Reshaping a helical minibinder against a pyrophosphokinase

The starting design is an 83-residue minibinder that lays two helices against its target, 2-amino-4-hydroxy-6-hydroxymethyldihydropteridine pyrophosphokinase from Betaproteobacteria. All structures and binding effects here are model predictions, and experiments might disagree.

Target sequence: MPAHLNTAWIGLGANLPSEAGHPADTLRAALQQLGTLPGITLQAASGLYDSAPVDSSGPWYCNQVVRAGTSLDAPALLAALQGIEQAFGRQRPYRNAPRTLDLDVLLFNDEVRTDTQLTLPHPRLHERLFVLMPLAEIDAALPVPGLGTVAALLERLQATAHGQDCRRMAG

Starting binder: HRLSPRERLEAFRQEFNRRTAEAGQRELDEIAEESEAEEGTLSPAERRRRKYEREVPVLQEVIGDQIGFSAEIDREKDRLARQ

The binder's first helix meets a target loop, with Q25 and L28 against P38 and Q25 hydrogen bonding to the backbone of G39. From the second helix, Y52 and V56 cover the target's P75, A76 and A79, L59 meets its L72, and V62 its P38. Binder I63 nestles among target L37, A80, G83 and I84, Q66 hydrogen bonds to Q33 and T36, and I67 rests on Q33 and A87.

Every replacement is made in the binder, on the current lead, meaning the best design so far.

Is there any binding penalty from A to E at position 23 with Q to W at 66? None; the prediction is a bonus. W66 trades glutamine's hydrogen bonds for packing on target Q33, T36 and L37, while E23 makes no lasting contact. The broad ring may compensate for the lost bonds, but neither replacement is tested alone. This mutant becomes the current lead.

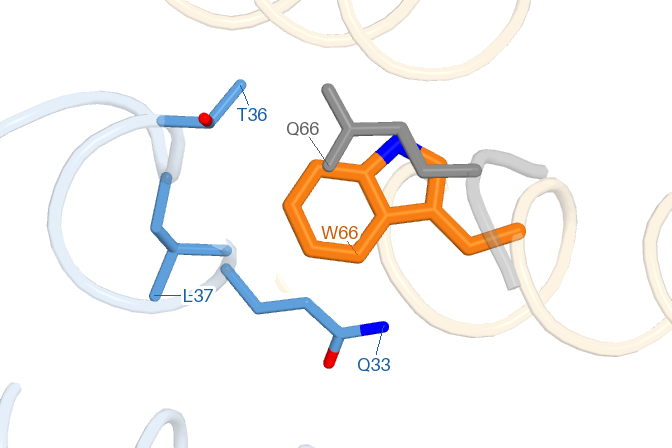
Q to W at position 66 beside target Q33, T36 and L37, with the old side chain gray, the new one orange and target residues blue. The close-ups each come from a single predicted structure, whose polar contacts are dashed; some don't hold up in repeat predictions, and the text doesn't count them.

Would Y to H at position 52 with V to I at 56 make binding worse or better? Far worse, in the model, which finds no reliable pose. Y52 covers target P75 and A76, and V56 covers A76 and A79. Histidine may be too small and polar for this patch, or isoleucine too bulky.

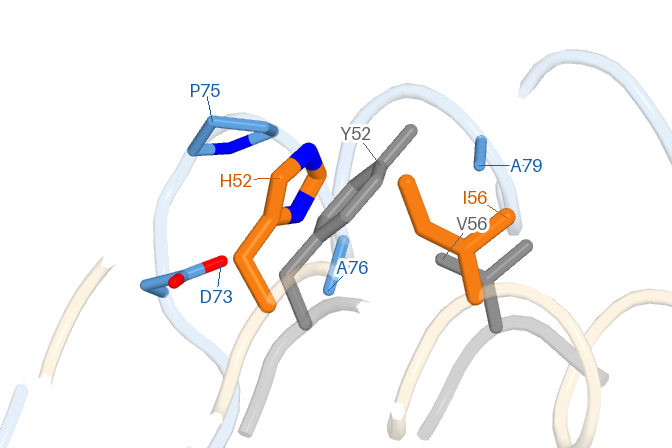
Y to H at 52 and V to I at 56, near target P75, A76 and A79.

Is Q to A at position 14 with G to A at 64 an upgrade? No, it is a large predicted downgrade. Q14 only grazes target Q32, and G64 and both alanines lack steady contacts, so the interface offers little explanation.

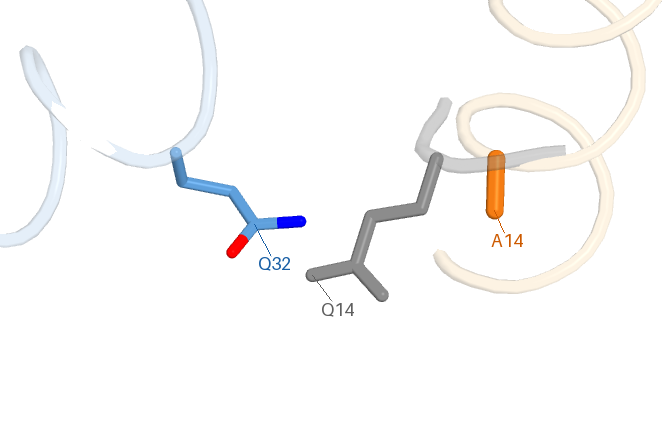
Q to A at 14, near target Q32.

Does L to Y at position 59 with V to M at 62 carry a penalty? Yes, a heavy computed one, with no dependable pose. In the lead, L59 sits against target L37 and L72, and V62 against P38. Both newcomers are larger and may crowd a snug fit.

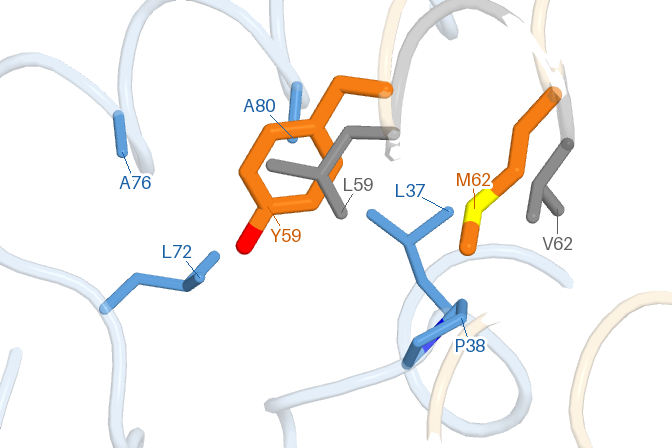
L to Y at 59 and V to M at 62, overlaid on the lead's pose near target L37, P38 and L72.

Would Y to A at position 52 with W to Q at 66 help or hurt? It is predicted to hurt badly, leaving the placement uncertain. Alanine removes the ring over target P75 and A76, and glutamine removes the one over Q33, T36 and L37. The starting design docks with Q66, which casts more suspicion on losing Y52.

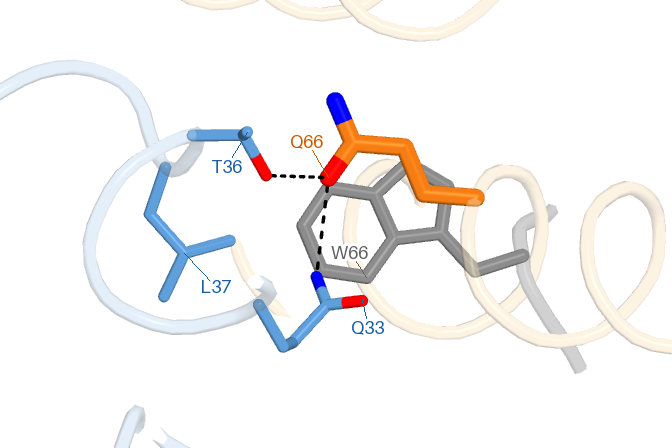
W to Q at 66, near target Q33, T36 and L37.

Does A to P at position 21 with I to F at 63 improve on the current lead? No, predicted binding falls sharply and no clear pose emerges. A21 lies against target T36 and P38, and I63 against L37 and G83. Proline may disrupt the first helix, and phenylalanine may not fit isoleucine's space.

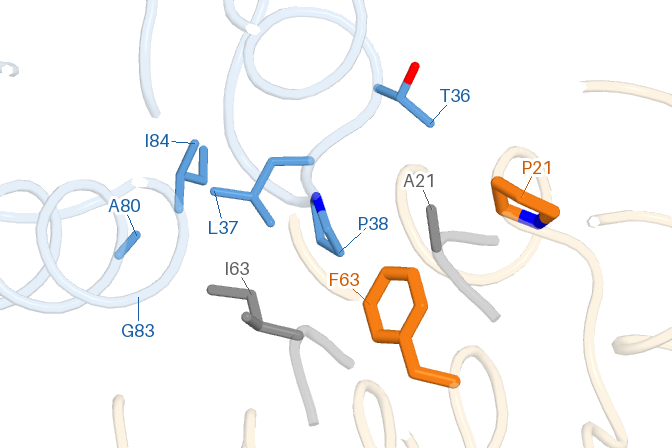
A to P at 21 and I to F at 63, overlaid on the lead's pose near target L37, P38 and G83.

Is there a cost to combining A to L at position 21, E to Q at 55, V to A at 62 and I to L at 67? Yes, a large modelled cost, and the docking becomes unreliable. A21 and V62 both touch target P38, I67 touches A87, and E55 only skims the surface. Shape may matter as much as greasiness here, though no single replacement can be blamed.

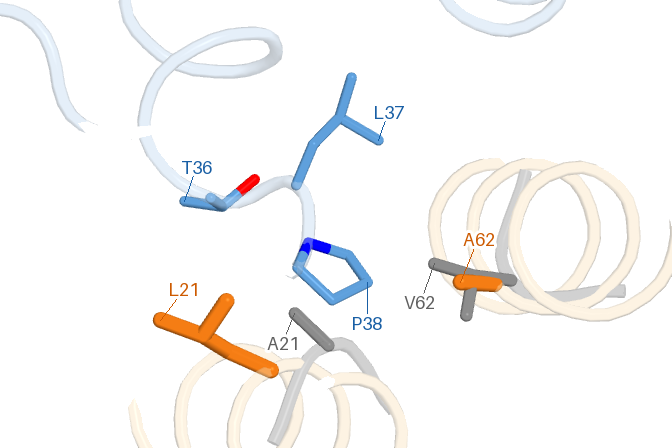
A to L at 21 and V to A at 62, near target T36, L37 and P38.

Would W to Q at position 66 with E to L at 72 weaken or strengthen binding? The model expects it to strengthen. Q66 swaps ring packing for hydrogen bonds to target Q33 and T36, including the T36 backbone, as suits an amide among polar neighbors. Binder I63 regains target I84, and Y52 reaches A79. Position 72 has no steady target contact before or after, though leucine might stabilize its helix. The credit cannot be divided, and both replacements join the current lead.

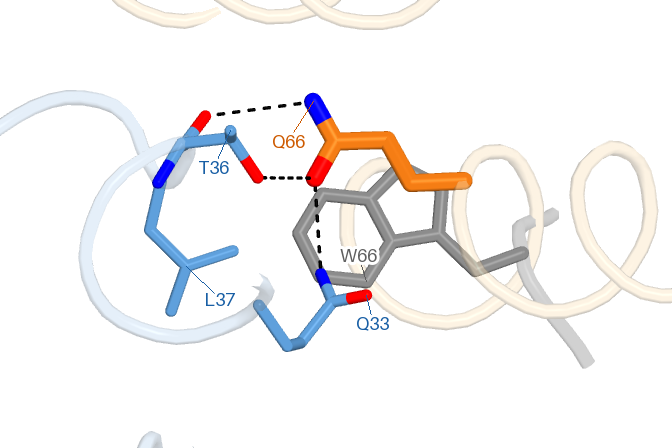
W to Q at 66, beside target Q33, T36 and L37.

Is G to A at position 24 with A to L at 71 a step up? No, it is a big step down in the prediction. A24 presses on target P38, which glycine only brushed, and L71 newly meets target E19. Meanwhile binder Y52 loses A79 and Q66 loses its bond to the T36 backbone, so the added bulk may shift the binder.

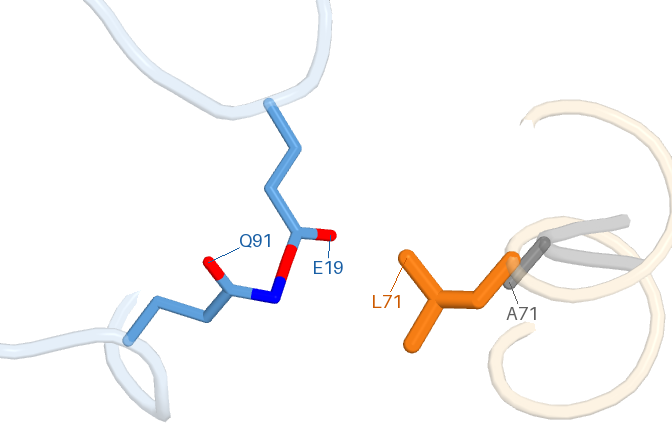
A to L at 71, near target E19 and Q91.

Any penalty from Y to R at position 52, E to H at 55, L to A at 59 and I to Y at 63? Yes, a severe predicted one, with no trustworthy pose. E55 is peripheral, but Y52, L59 and I63 cover nonpolar target residues such as P75, L72 and I84. Adding charge, shrinking one side chain and enlarging another could each spoil that packing.

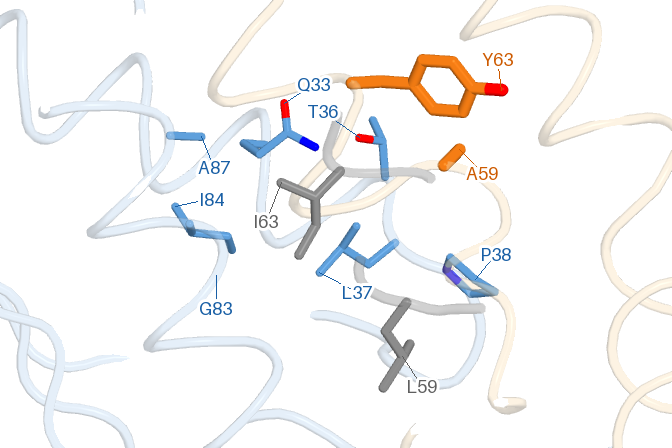
L to A at 59 and I to Y at 63, overlaid on the lead's pose near target L37, G83 and I84.

Would L to T at position 28 with V to L at 62 make a worse binder or a better one? Much worse, by prediction, and its position is unresolved. Both original residues lean on target P38. Threonine offers that ring less nonpolar surface, while leucine may overfill valine's place.

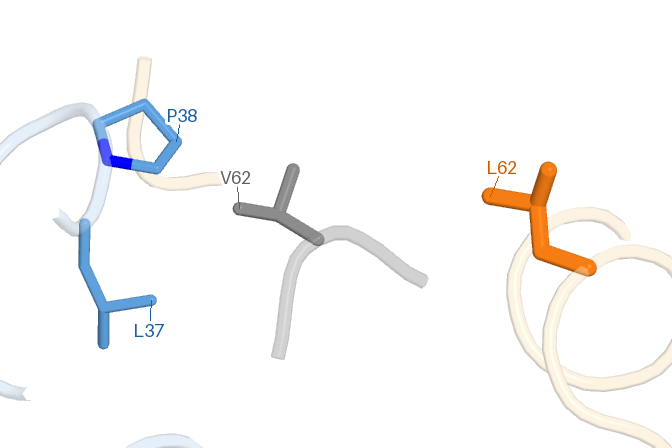
V to L at 62, overlaid on the lead's pose near target L37 and P38.

Is I to K at position 63 with R to W at 75 an upgrade? No, it is a steep computed downgrade without a convincing pose. R75 has no steady contact, whereas I63 sits among target L37, A80, G83 and I84. Burying lysine's charge there is the likelier problem.

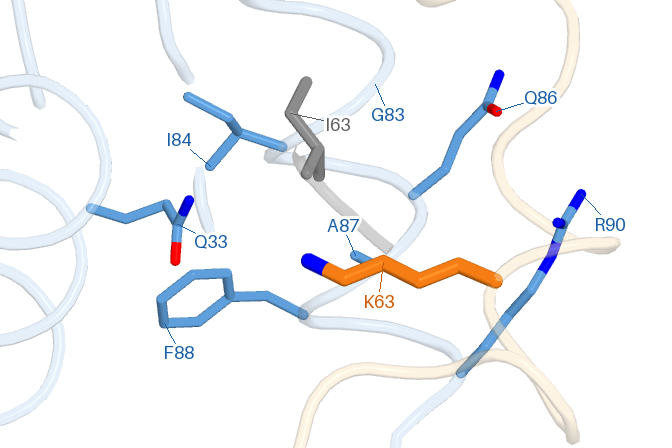
I to K at 63, overlaid on the lead's pose near target G83, I84 and A87.

Does N to R at position 17 with E to A at 61 bring a penalty? None is predicted, and no bonus either. N17 rests on target T36, while R17 hydrogen bonds to it and reaches Q32. Binder Q66 loses its bond to the T36 backbone, perhaps offsetting the gain, and position 61 stays out of steady contact. The current lead is unchanged.

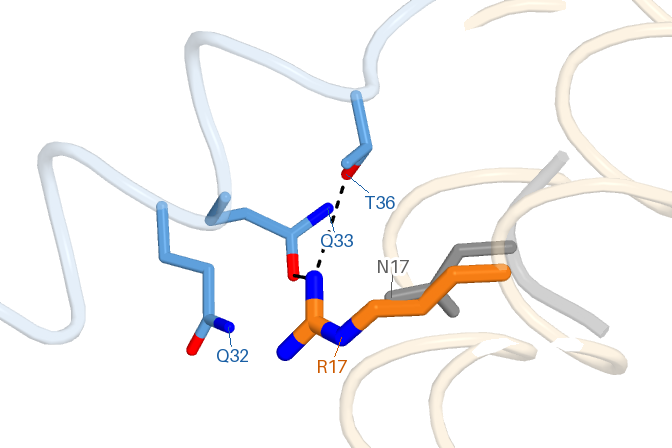
N to R at 17, near target Q32, Q33 and T36.

Would V to A at position 62 with I to R at 67 hurt or help? The model says it hurts greatly and cannot place the mutant securely. Alanine offers less to target P38, and arginine brings charge where I67 lies against Q33, A87 and F88. Either could undo nonpolar packing.

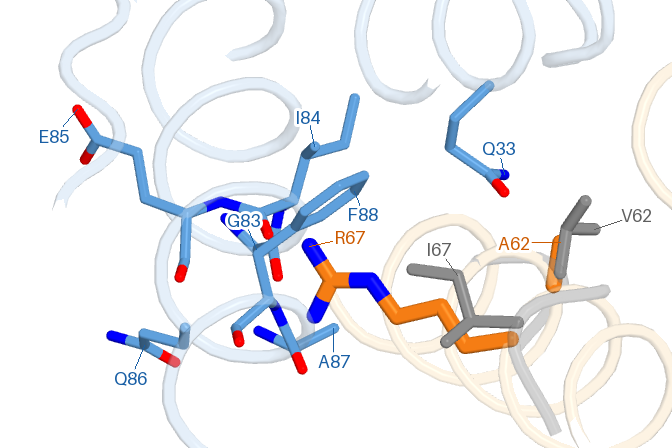
I to R at 67 and V to A at 62, overlaid on the lead's pose near target Q33, A87 and F88.

Does R to L at position 13 with L to E at 28 beat the current lead? No, predicted binding is far poorer and the pose is in doubt. R13 hardly reaches target Q32, but L28 covers P38, whose nonpolar ring probably makes a poor partner for glutamate.

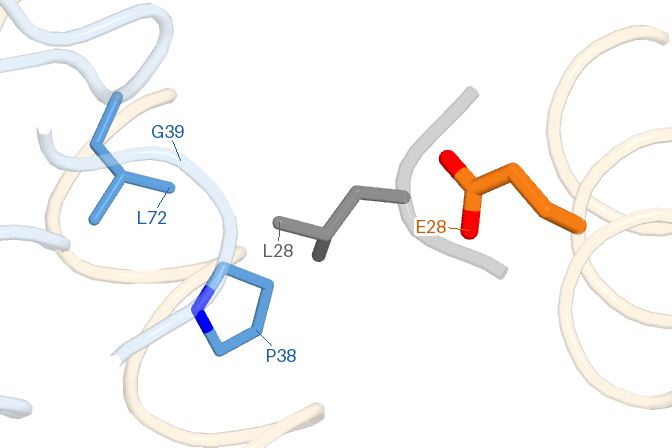
L to E at 28, overlaid on the lead's pose near target P38, G39 and L72.

Any penalty from F to L at position 12, E to R at 27, Q to L at 60 and E to L at 76? None; the model gives a bonus. L60 lightly touches target A79 and G83, where glutamine had no steady contact, and the other positions remain off the interface. A wider nonpolar face or steadier helices might help, but the contacts do not settle it. All four replacements enter the current lead.

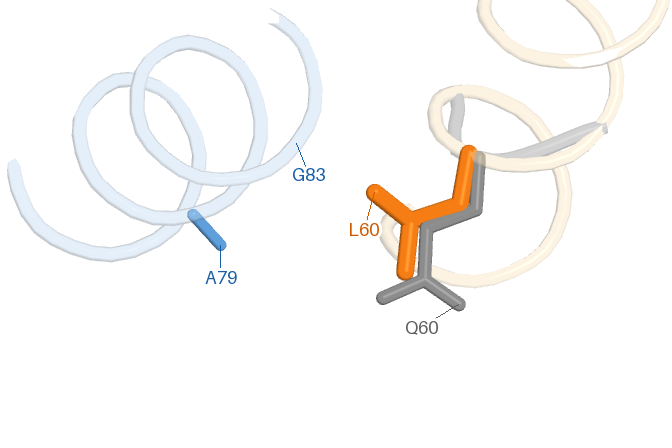
Q to L at 60, near target A79 and G83.

Would A to I at position 21 with L to V at 59 leave binding worse or better? Far worse, as modelled, with no settled pose. A21 just skirts target T36 and P38, where isoleucine may crowd. L59 spans target L37, L72 and A80, which valine may be too short to do.

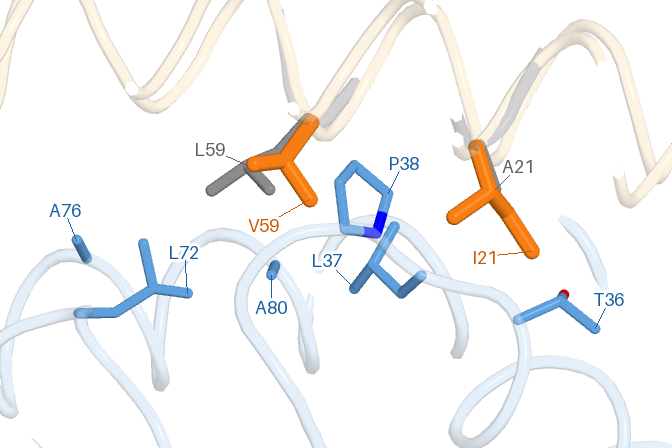
A to I at 21 and L to V at 59, overlaid on the lead's pose near target L37, P38 and L72.

Is Y to H at position 52 with L to A at 59 an upgrade? No, it is a major predicted downgrade, and the docking is uncertain. Both side chains shrink, plausibly uncovering target P75, A76 and A79 beneath Y52, and L37, L72 and A80 beneath L59.

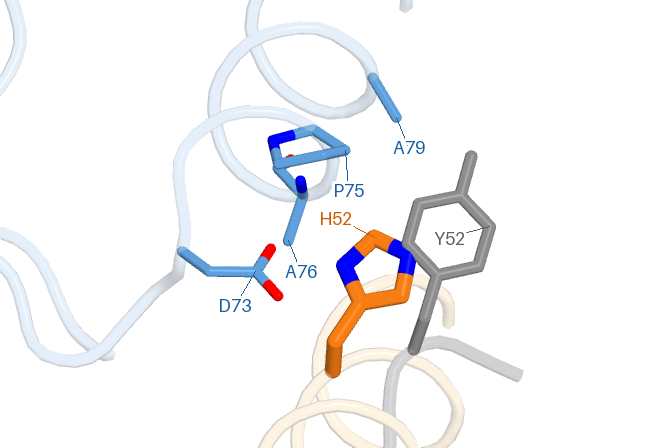
Y to H at 52, near target P75, A76 and A79.

The best design overall carries F to L at position 12, A to E at 23, E to R at 27, Q to L at 60, and E to L at both 72 and 76. It is predicted to bind far better than the start, with a confidently modelled interface.

Final binder: HRLSPRERLEALRQEFNRRTAEEGQRRLDEIAEESEAEEGTLSPAERRRRKYEREVPVLLEVIGDQIGFSALIDRLKDRLARQ

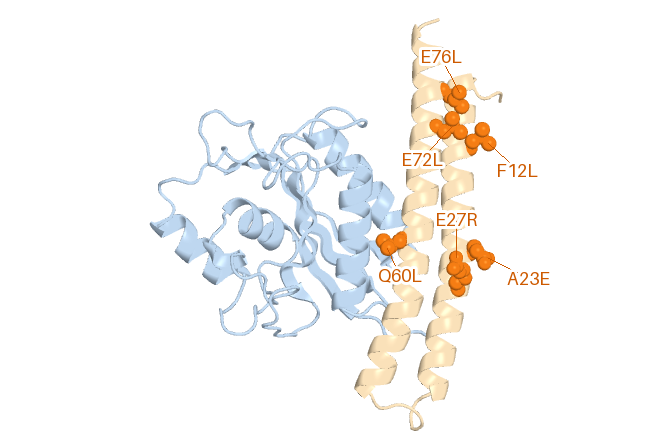
The final complex, with the target pale blue, the binder pale orange and side chains that differ from the start as orange spheres.

For this target, the predictions favor a closely fitted nonpolar strip on the binder. They keep tyrosine at 52 and valine at 56 over the target's P75 to A79 stretch, leucine at 59 against L37 and L72, and isoleucines at 63 and 67 along A80 to F88. Leucine at 28 and valine at 62 flank target P38. Polar side chains suit the rim, with binder Q25 bonding to the G39 backbone and Q66 to Q33 and T36, although tryptophan also docks at 66.

The predictions disfavor charge or altered size within that strip, and extra bulk at binder positions 21, 24 and 71. Since replacements come in groups, these warnings are inferences. The retained changes all lie at or beyond the edge of the interface, so the model favors preserving the core and exploring around it, though even peripheral changes can be costly.